# Designing a minibinder against ferredoxin

Target ferredoxin: MPQITAQGKTFTCDRGENLRDVLLKNKVDLYNEAASFINCYGLGTCGTCTVEIEGEVSAPSWQEKARLSLPPHHPNTTRRLACQVQVLGDVTVKKYEGFWGHEEKVKWT

Starting binder: SEEEREMIEMLLILVEIEIEMIERILKRNYPRMKEKTRRELEETLREYKRVKKKLEKEYEEQQ

Here is the predicted structure of the unmutated complex.
């Protein structure tokens, strides 16, 4: 079973599970500030579930790439939308500061 | 090209959805919103409106 490390927590999930769902199920602070109250709830449109991932995950779709190309994300970002990620193996997740998680200062690892 | 037109359409949809979300957040007057966050939302909203205008022009040119 894939092992996820996020915000000082370690837990497992089934292969192919949605990263957003697994993180929220395990009480990880995925959303920053007001985005925790209002977001797109996993549709991949708002960009507020942005995280950095190391490990085995699904490749980004064209739609995810399009959203990540829009402000305030950096055009060449290697970050992902957690709601658009399937966990395929062990992963480590990092969250950055900013309403979208788009800034360069780490919020948690 | 057909691919370019489809990309512009998808981007317009994403931009319009984001504009609506940001406007709703700003209108709701969340009492615990940090001043930095409000300014960031306002700045990003302005940027999205500029991007929308540019994309609409490009879309018309791709008829």
């Amino acid at each position: 079973m894939p092992q996820i490390t996020a915000q000082g927590k370690t837990f497992t999930c089934d292969r192919g599970e949605n990263l957003r769902d697994v993180l929220l199920k395990n009480k990880v602070d995925l959303y920053n500030e007001a985005a925790s109250f209002i977001n797109c709830y996993g549709l991949g449109t708002c960009g507020t579930c942005t995280v950095e991932i190391e490990g085995e995950v699904s490749a980004p779709s064209w739609q995810e790439k399009a959203r990540l190309s829009l402000p305030p994300h950096h055009p060449n970002t290697t970050r992902r939308l957690a709601c658009q990620v399937q966990v395929l193996g062990d992963v480590t997740v990092k969250k950055y500061e900013g309403f979208w998680g788009h800034e360069e200062k780490v919020k948690w690892t | 090209s057909e691919e370019e037109r489809e990309m512009i359409e998808m981007l317009l949809i994403l931009v319009e959805i984001e504009i609506e979300m940001i406007e709703r957040i700003l209108k709701r007057n969340y009492p615990r919103m940090k001043e930095k966050t409000r300014r960031e939302l306002e700045e990003t909203l302005r940027e999205y409106k500029r991007v929308k205008k540019k994309l609409e022009k490009e879309y018309e040119e791709q008829q």

All structures and outcomes here are computed predictions that have not been checked by measurement.

## The middle of the two helices

L41I, compared with the starting binder, is predicted to reduce affinity for the target. Binder L41, in helix 2, rests against target F99 and W100, whereas the variant has no reliably placed complex. Isoleucine branches closer to the backbone than leucine and may fit these rings less well. The starting design remains the baseline.

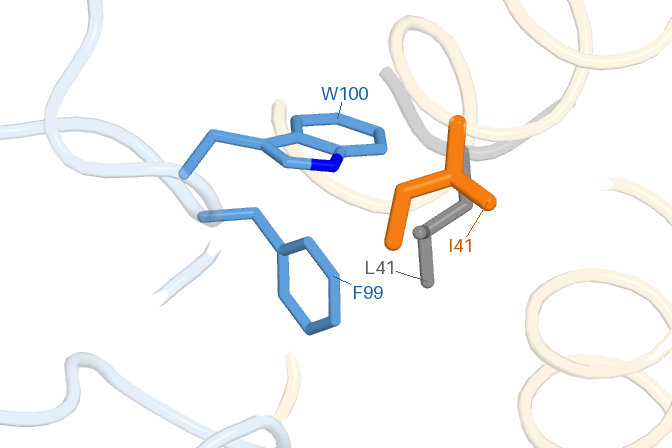
L41I beside target F99 and W100, with the old side chain gray, the new one orange and target residues blue. Dashes in these pictures mark polar contacts in a single prediction; only those that persist from model to model count as bonds in the text.

E18P in the binder is expected to raise affinity. In helix 1, E18 touches target C46, forms a salt bridge with R67 and hydrogen-bonds to W100. Proline trades these for packing against target T45. Binder M21 gains target I38 and N39, while binder L11 and L14 lose some packing. The contacts do not readily explain the gain, especially as proline tends to strain helices, but a compact, uncharged residue may be easier to bury here. E18P enters the baseline.

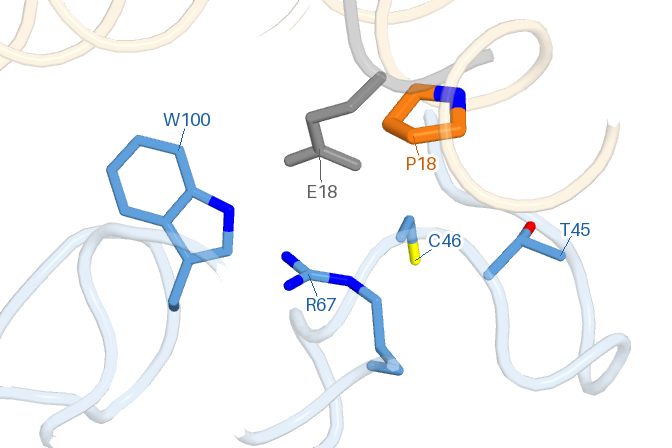
E18P with target T45, C46, R67 and W100.

Per the model, L11Y/R28E/K34N probably impairs recognition of the target. Binder position 11 shifts from target W62 to A66, position 28 begins to graze target I38, and position 34 loses its faint contact with target E33. Binder E40 gains target W100, but binder P18 leaves target T45. No single mutation can be blamed, and none is kept.

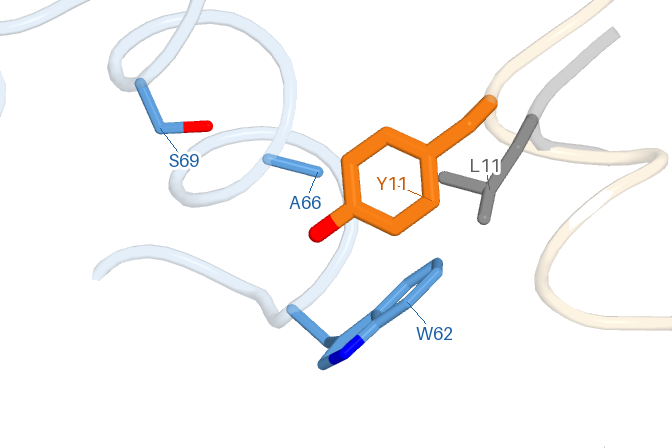
L11Y with target W62, A66 and S69.

Following R24K/K36Y, the modelled complex shows greatly impaired binding. In the baseline, binder R24 only brushes target I38, while binder K36 forms a salt bridge with target E103. The variant cannot be placed with confidence. Removing that charge pair is a plausible cause, although R24K may contribute. The baseline stands.

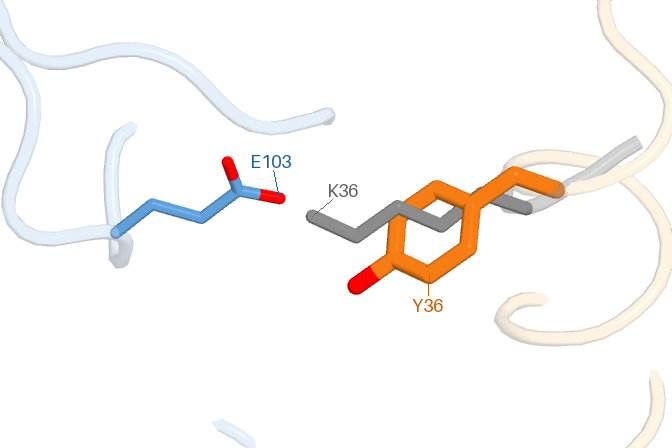
K36Y with target E103.

Think of P18N/R32K/Y48F as a predicted upgrade to binding. Binder N18 hydrogen-bonds to the target's T45 backbone and to R67, suggesting that a short, neutral amide suits this polar spot. At binder position 48, removing the hydroxyl sacrifices hydrogen bonds to target R67 and the P71 backbone, but the ring keeps P71 and adds L70. Binder position 32 has no lasting contact either way.

Elsewhere, binder L14 and V15 gain target L70 and binder I22 gains target W100, while binder M21 releases target I38 and N39. All three mutations carry forward, with their individual shares unknown.

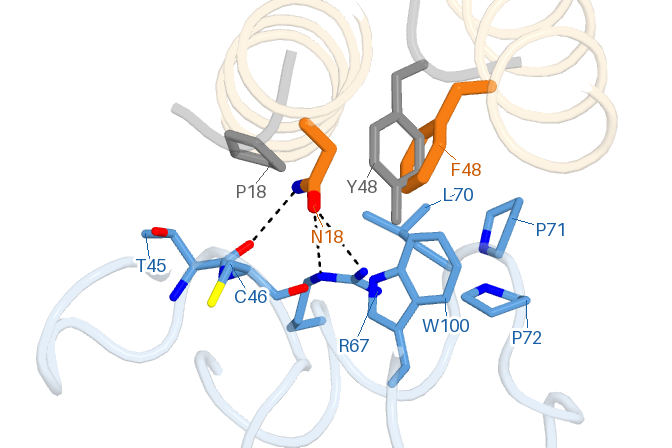
Y48F and P18N with target T45, R67, L70 and P71.

## Around target T45, R67 and L70

L14V/T37W, compared with the baseline, is predicted to reduce affinity. Binder L14 lies against target T45, A66 and L70, whereas the shorter valine only skims this area. Binder W37 retains threonine's contacts with target E33 and F99, including the hydrogen bond to E33, and adds G98. Lost reach at position 14 seems the likelier cause, though the pair does not isolate it. Neither mutation is kept.

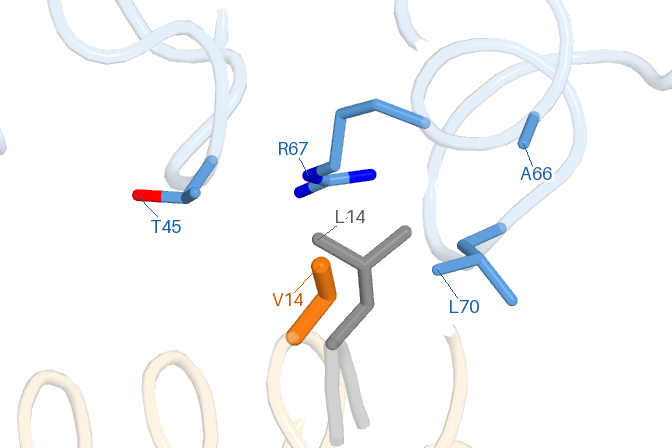
L14V with target T45, A66, R67 and L70.

N18F/E40Q/F48Y in the binder is expected to lower affinity sharply. No dependable pose emerges, so the explanation must come from the baseline's contacts. Phenylalanine's side chain cannot replace the hydrogen bonds from binder N18 to target T45 and R67. E40Q neutralizes a residue that bonds to the target's F99 backbone and touches H102, and F48Y restores the original hydroxyl. Any of these could matter, and all are dropped.

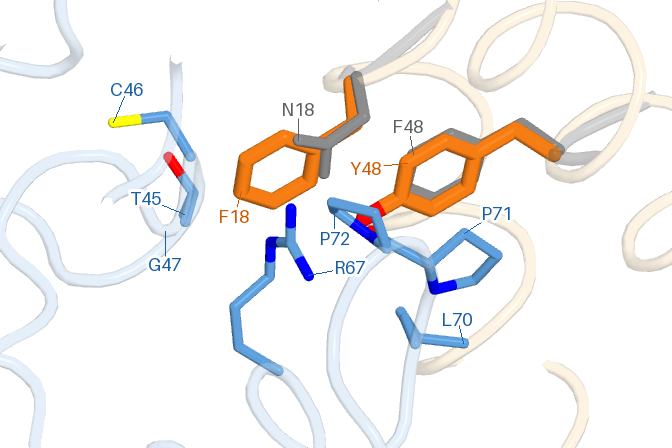
N18F and F48Y laid onto the earlier design's pose, near target T45, R67, L70 and P71.

Per the model, N18Y alone probably impairs recognition severely. Tyrosine loses the bond to the target's T45 backbone, yet it hydrogen-bonds to the C46 backbone, R67 and W100 and packs against C46 and R67. Binder M21 and R24 also gain contacts. However, binder L14 loses target A66 and L70, and binder V15 loses L70 too. The large ring may lever the neighboring helix surface away, so a residue can look well connected while harming the whole interface. N18 stays.

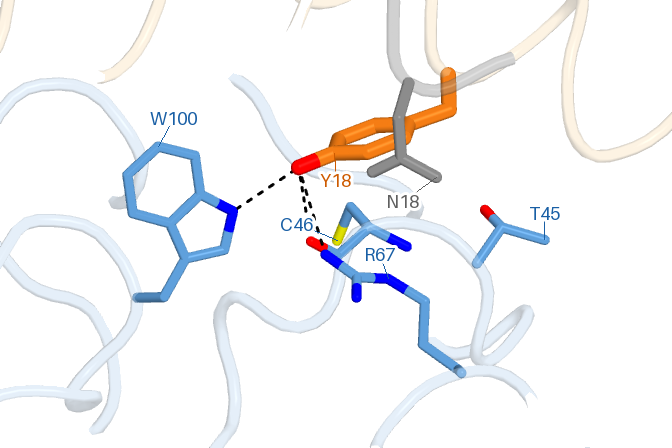
N18Y with target T45, C46, R67 and W100.

Following L14G, the complex shows far weaker predicted binding. Leucine's packing against target T45, A66 and L70 shrinks to a trace of contact with T45. The losses spread, as binder V15, I22 and E40 let go of target L70, W100 and the F99 backbone, respectively. Glycine removes hydrophobic surface and may also loosen the helix. This single mutation points to L14 as an anchor, and the baseline keeps leucine.

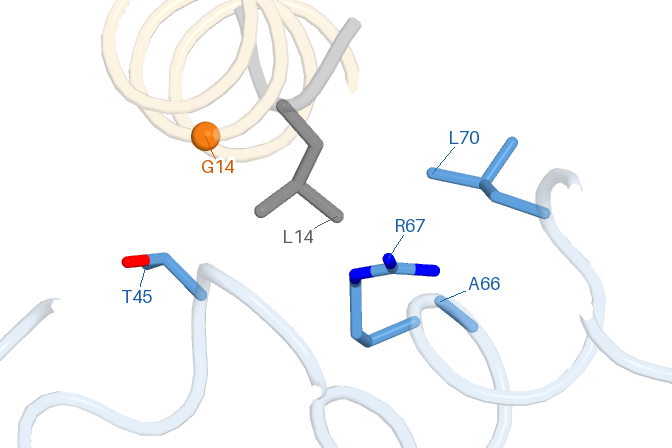
L14G with target T45, A66, R67 and L70.

Think of F48W as a large downgrade to computed binding. Tryptophan retains target L70 and P71 and additionally presses against R67. Meanwhile, binder N18 loses its hydrogen bond to that arginine, and binder L14 loses target A66. The larger ring probably crowds an arrangement that helix 1 relies on. F48 remains.

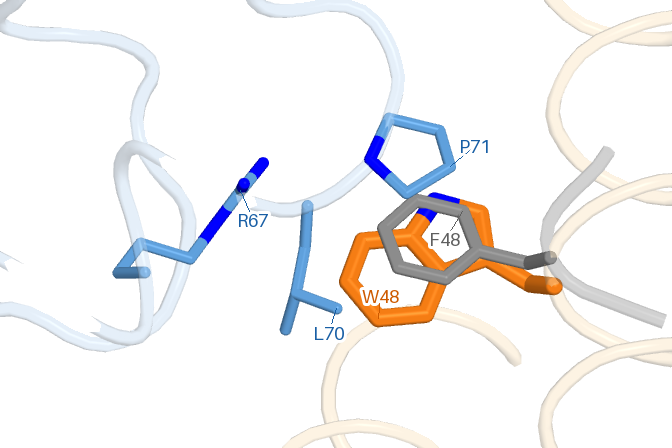
F48W with target R67, L70 and P71.

V15S, compared with the baseline, is predicted to enhance affinity. Valine sits against target L70, which serine hardly reaches, but binder L11 now meets target A66. A smaller residue may let the preceding helical turn settle closer, although the contacts offer only a partial explanation. V15S joins the baseline.

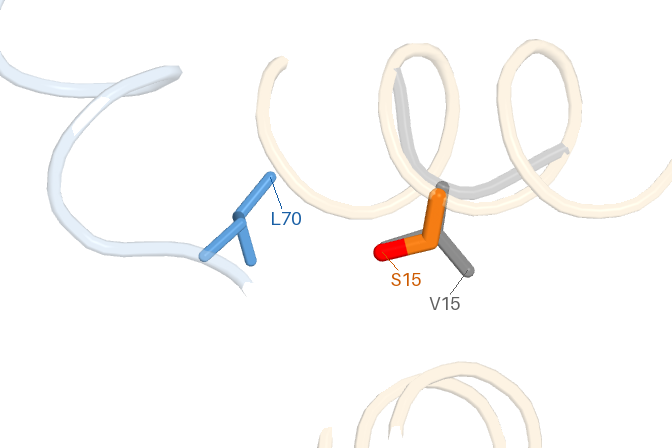
V15S with target L70.

## The flanks near target H102 and W62

E40K in the binder is expected to lower affinity substantially. Glutamate hydrogen-bonds to the target's F99 backbone and H102, despite lying near the like charge of target E103. Lysine still touches H102 but makes neither bond and forms no salt bridge with E103. Binder I22 also loses target W100. Accepting hydrogen bonds, which a lysine side chain cannot do, may matter more here than relieving repulsion. E40 is retained.

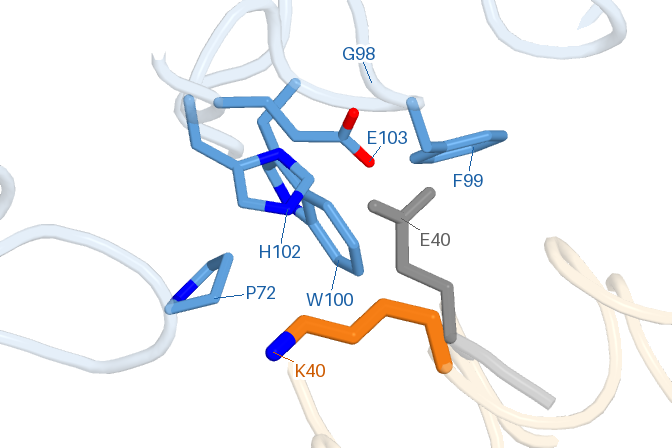
E40K with target F99, W100, H102 and E103.

Per the model, M10L/L11K probably enhances recognition. Binder position 10 keeps target Q63 and exchanges W62 for A66, which binder M7 now reaches as well. Binder K11 covers target A66 and L70 as leucine does, illustrating how lysine's hydrocarbon stem can pack while its charged tip can stay in water. A snugger fit around A66 may explain the gain. The mutations share the credit and both enter the baseline.

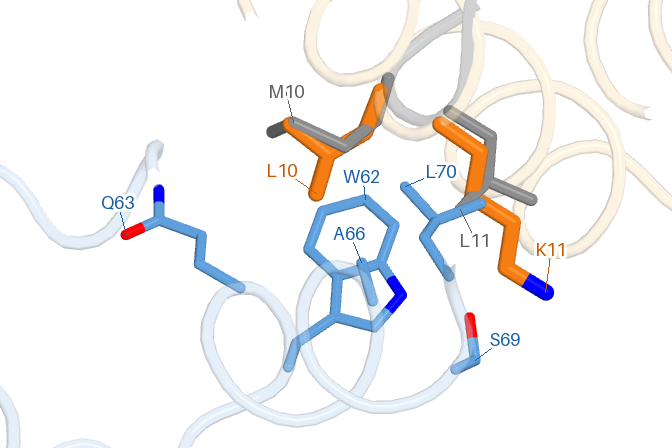
L11K and M10L with target W62, Q63, A66 and L70.

Following E3Q/E40Y/F48L, the modelled complex shows impaired binding. Binder Q3 makes firmer contact with target W62, but binder Y40 loses the bond to the target's F99 backbone, and binder L48 holds target P71 without reaching L70. The salt bridge from binder K36 to target E103 also disappears. The losses along helix 2 plausibly outweigh the gain at the tip of helix 1, and the baseline is unchanged.

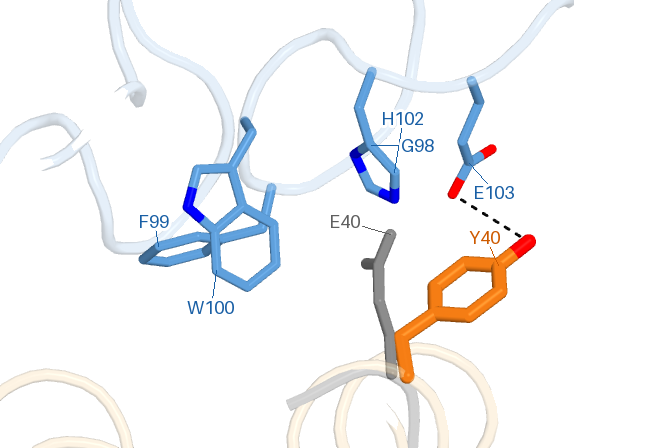
E40Y with target F99, H102 and E103.

## The binder's loop and nearby helix 2

Think of N29H as a neutral mutation for predicted binding. Neither asparagine nor histidine at this binder loop position engages the target consistently, so there is presumably little to gain or lose. The baseline keeps N29.

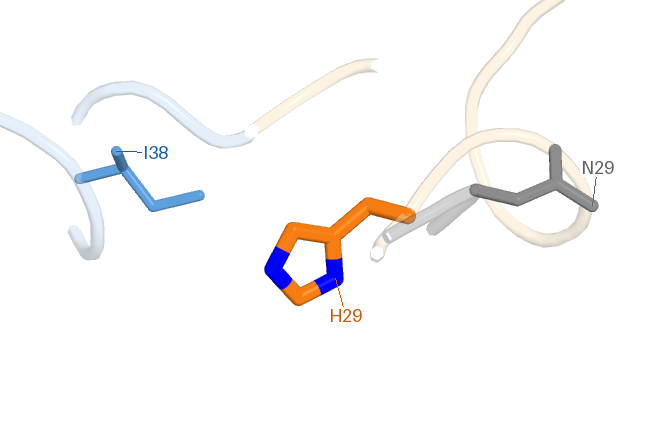
N29H with target I38.

L10I/Y30G/E40D, compared with the baseline, is predicted to roughly preserve affinity. Binder I10 leaves target Q63 and only grazes A66, while binder G30 gives up target I38. Binder D40 stays near target E103 but lacks the bond to the F99 backbone. The contacts do not explain why these losses are tolerated. That particular bond seems dispensable here, so retaining a carboxylate may count for more. The variant is not adopted.

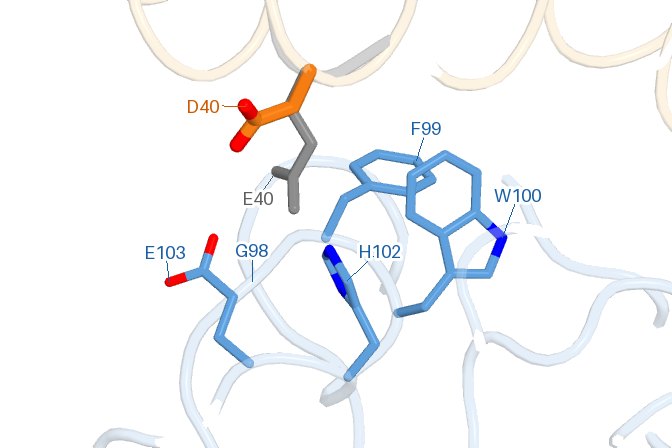
E40D with target F99, H102 and E103.

## Along target W62 to P71

L14I/E43R in the binder is expected to leave affinity essentially intact. Isoleucine keeps target A66, R67 and L70 but loses T45, and binder N18 loses its hydrogen bond to target R67. Binder position 43 has no stable contact before or after. Unlike valine or glycine, isoleucine matches leucine's size, which may be enough to cover this patch. The baseline stays as it is.

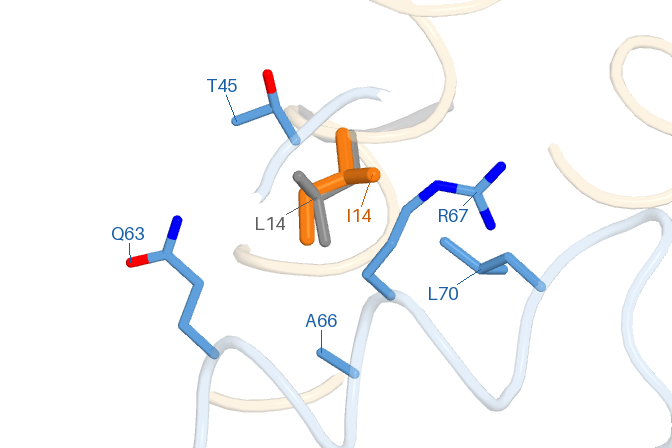
L14I with target T45, A66, R67 and L70.

Per the model, L10R/N18E/F48I probably impairs recognition. Binder position 10 moves from target Q63 and A66 to W62. Binder E18 replaces asparagine's hydrogen bonds with a salt bridge to target R67, and binder I48 keeps target L70 and P71. Binder K11 and L14 both lose target L70. The result agrees with the earlier gain on removing E18, though it does not isolate that position. These mutations are discarded.

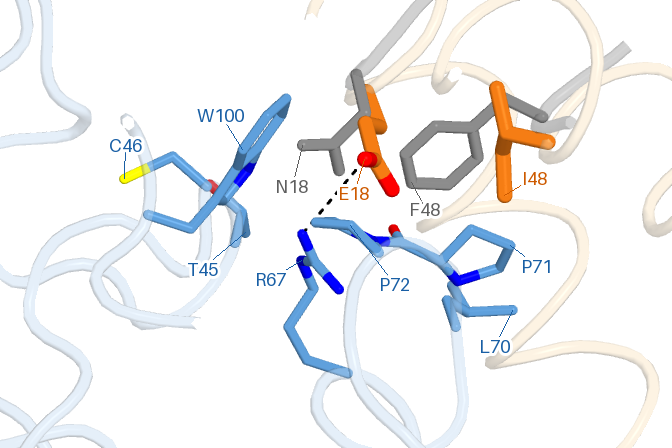
N18E and F48I with target T45, R67, L70 and P71.

Following L10Y/L14I/E47R, the complex shows about the same predicted binding. Binder Y10 adds target W62 to Q63 and A66, while binder I14 retains target T45 and L70 but loses A66 and R67. Binder position 47 leans on target P71 with either charge, suggesting that its stem makes the contact. Gains and losses may cancel, and the variant is not carried forward.

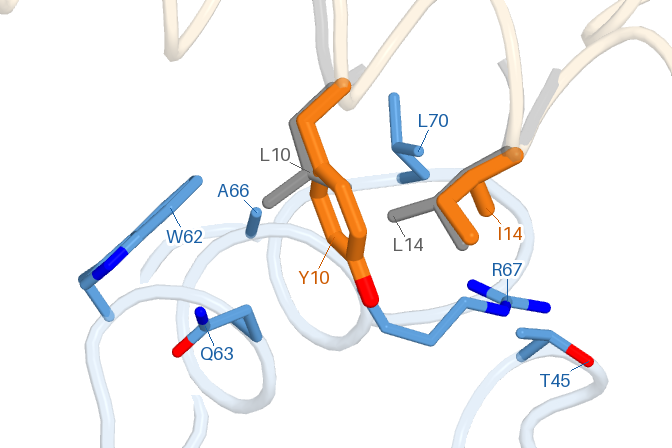
L14I and L10Y with target T45, W62, Q63, A66, R67 and L70.

## The whole interface

The best design carries M10L/L11K/V15S/E18N/R32K/Y48F. It is predicted to bind far better than the start, with a confidently modelled interface.

Final binder: SEEEREMIELKLILSEINIEMIERILKRNYPKMKEKTRRELEETLREFKRVKKKLEKEYEEQQ

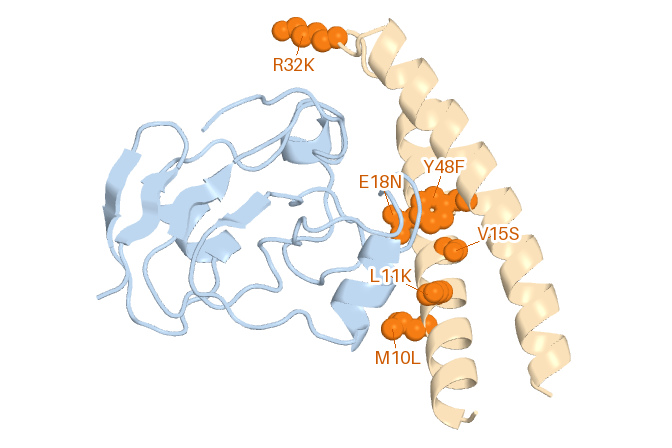
The final complex, with the target pale blue, the binder pale orange and side chains that differ from the start as orange spheres.

On binder helix 1, the predictions favor a leucine-sized hydrophobic residue at 14, against target T45, A66, R67 and L70. Beside it, position 18 does best when compact and uncharged, with asparagine supplying hydrogen bonds. Serine is preferred to valine at 15, and L10 with K11 suits the surface around target A66.

On helix 2, they favor leucine at 41 against target F99 and W100, phenylalanine at 48 against target L70 and P71, and an acidic residue at 40. Lysine at 36, paired with target E103, also appears useful, though it is never changed alone.

The predictions argue against aromatic rings at binder position 18, undersized residues at 14, lysine at 40, isoleucine at 41 and tryptophan at 48. Added bulk is disfavored when its new contacts come at the expense of the packing around binder L14.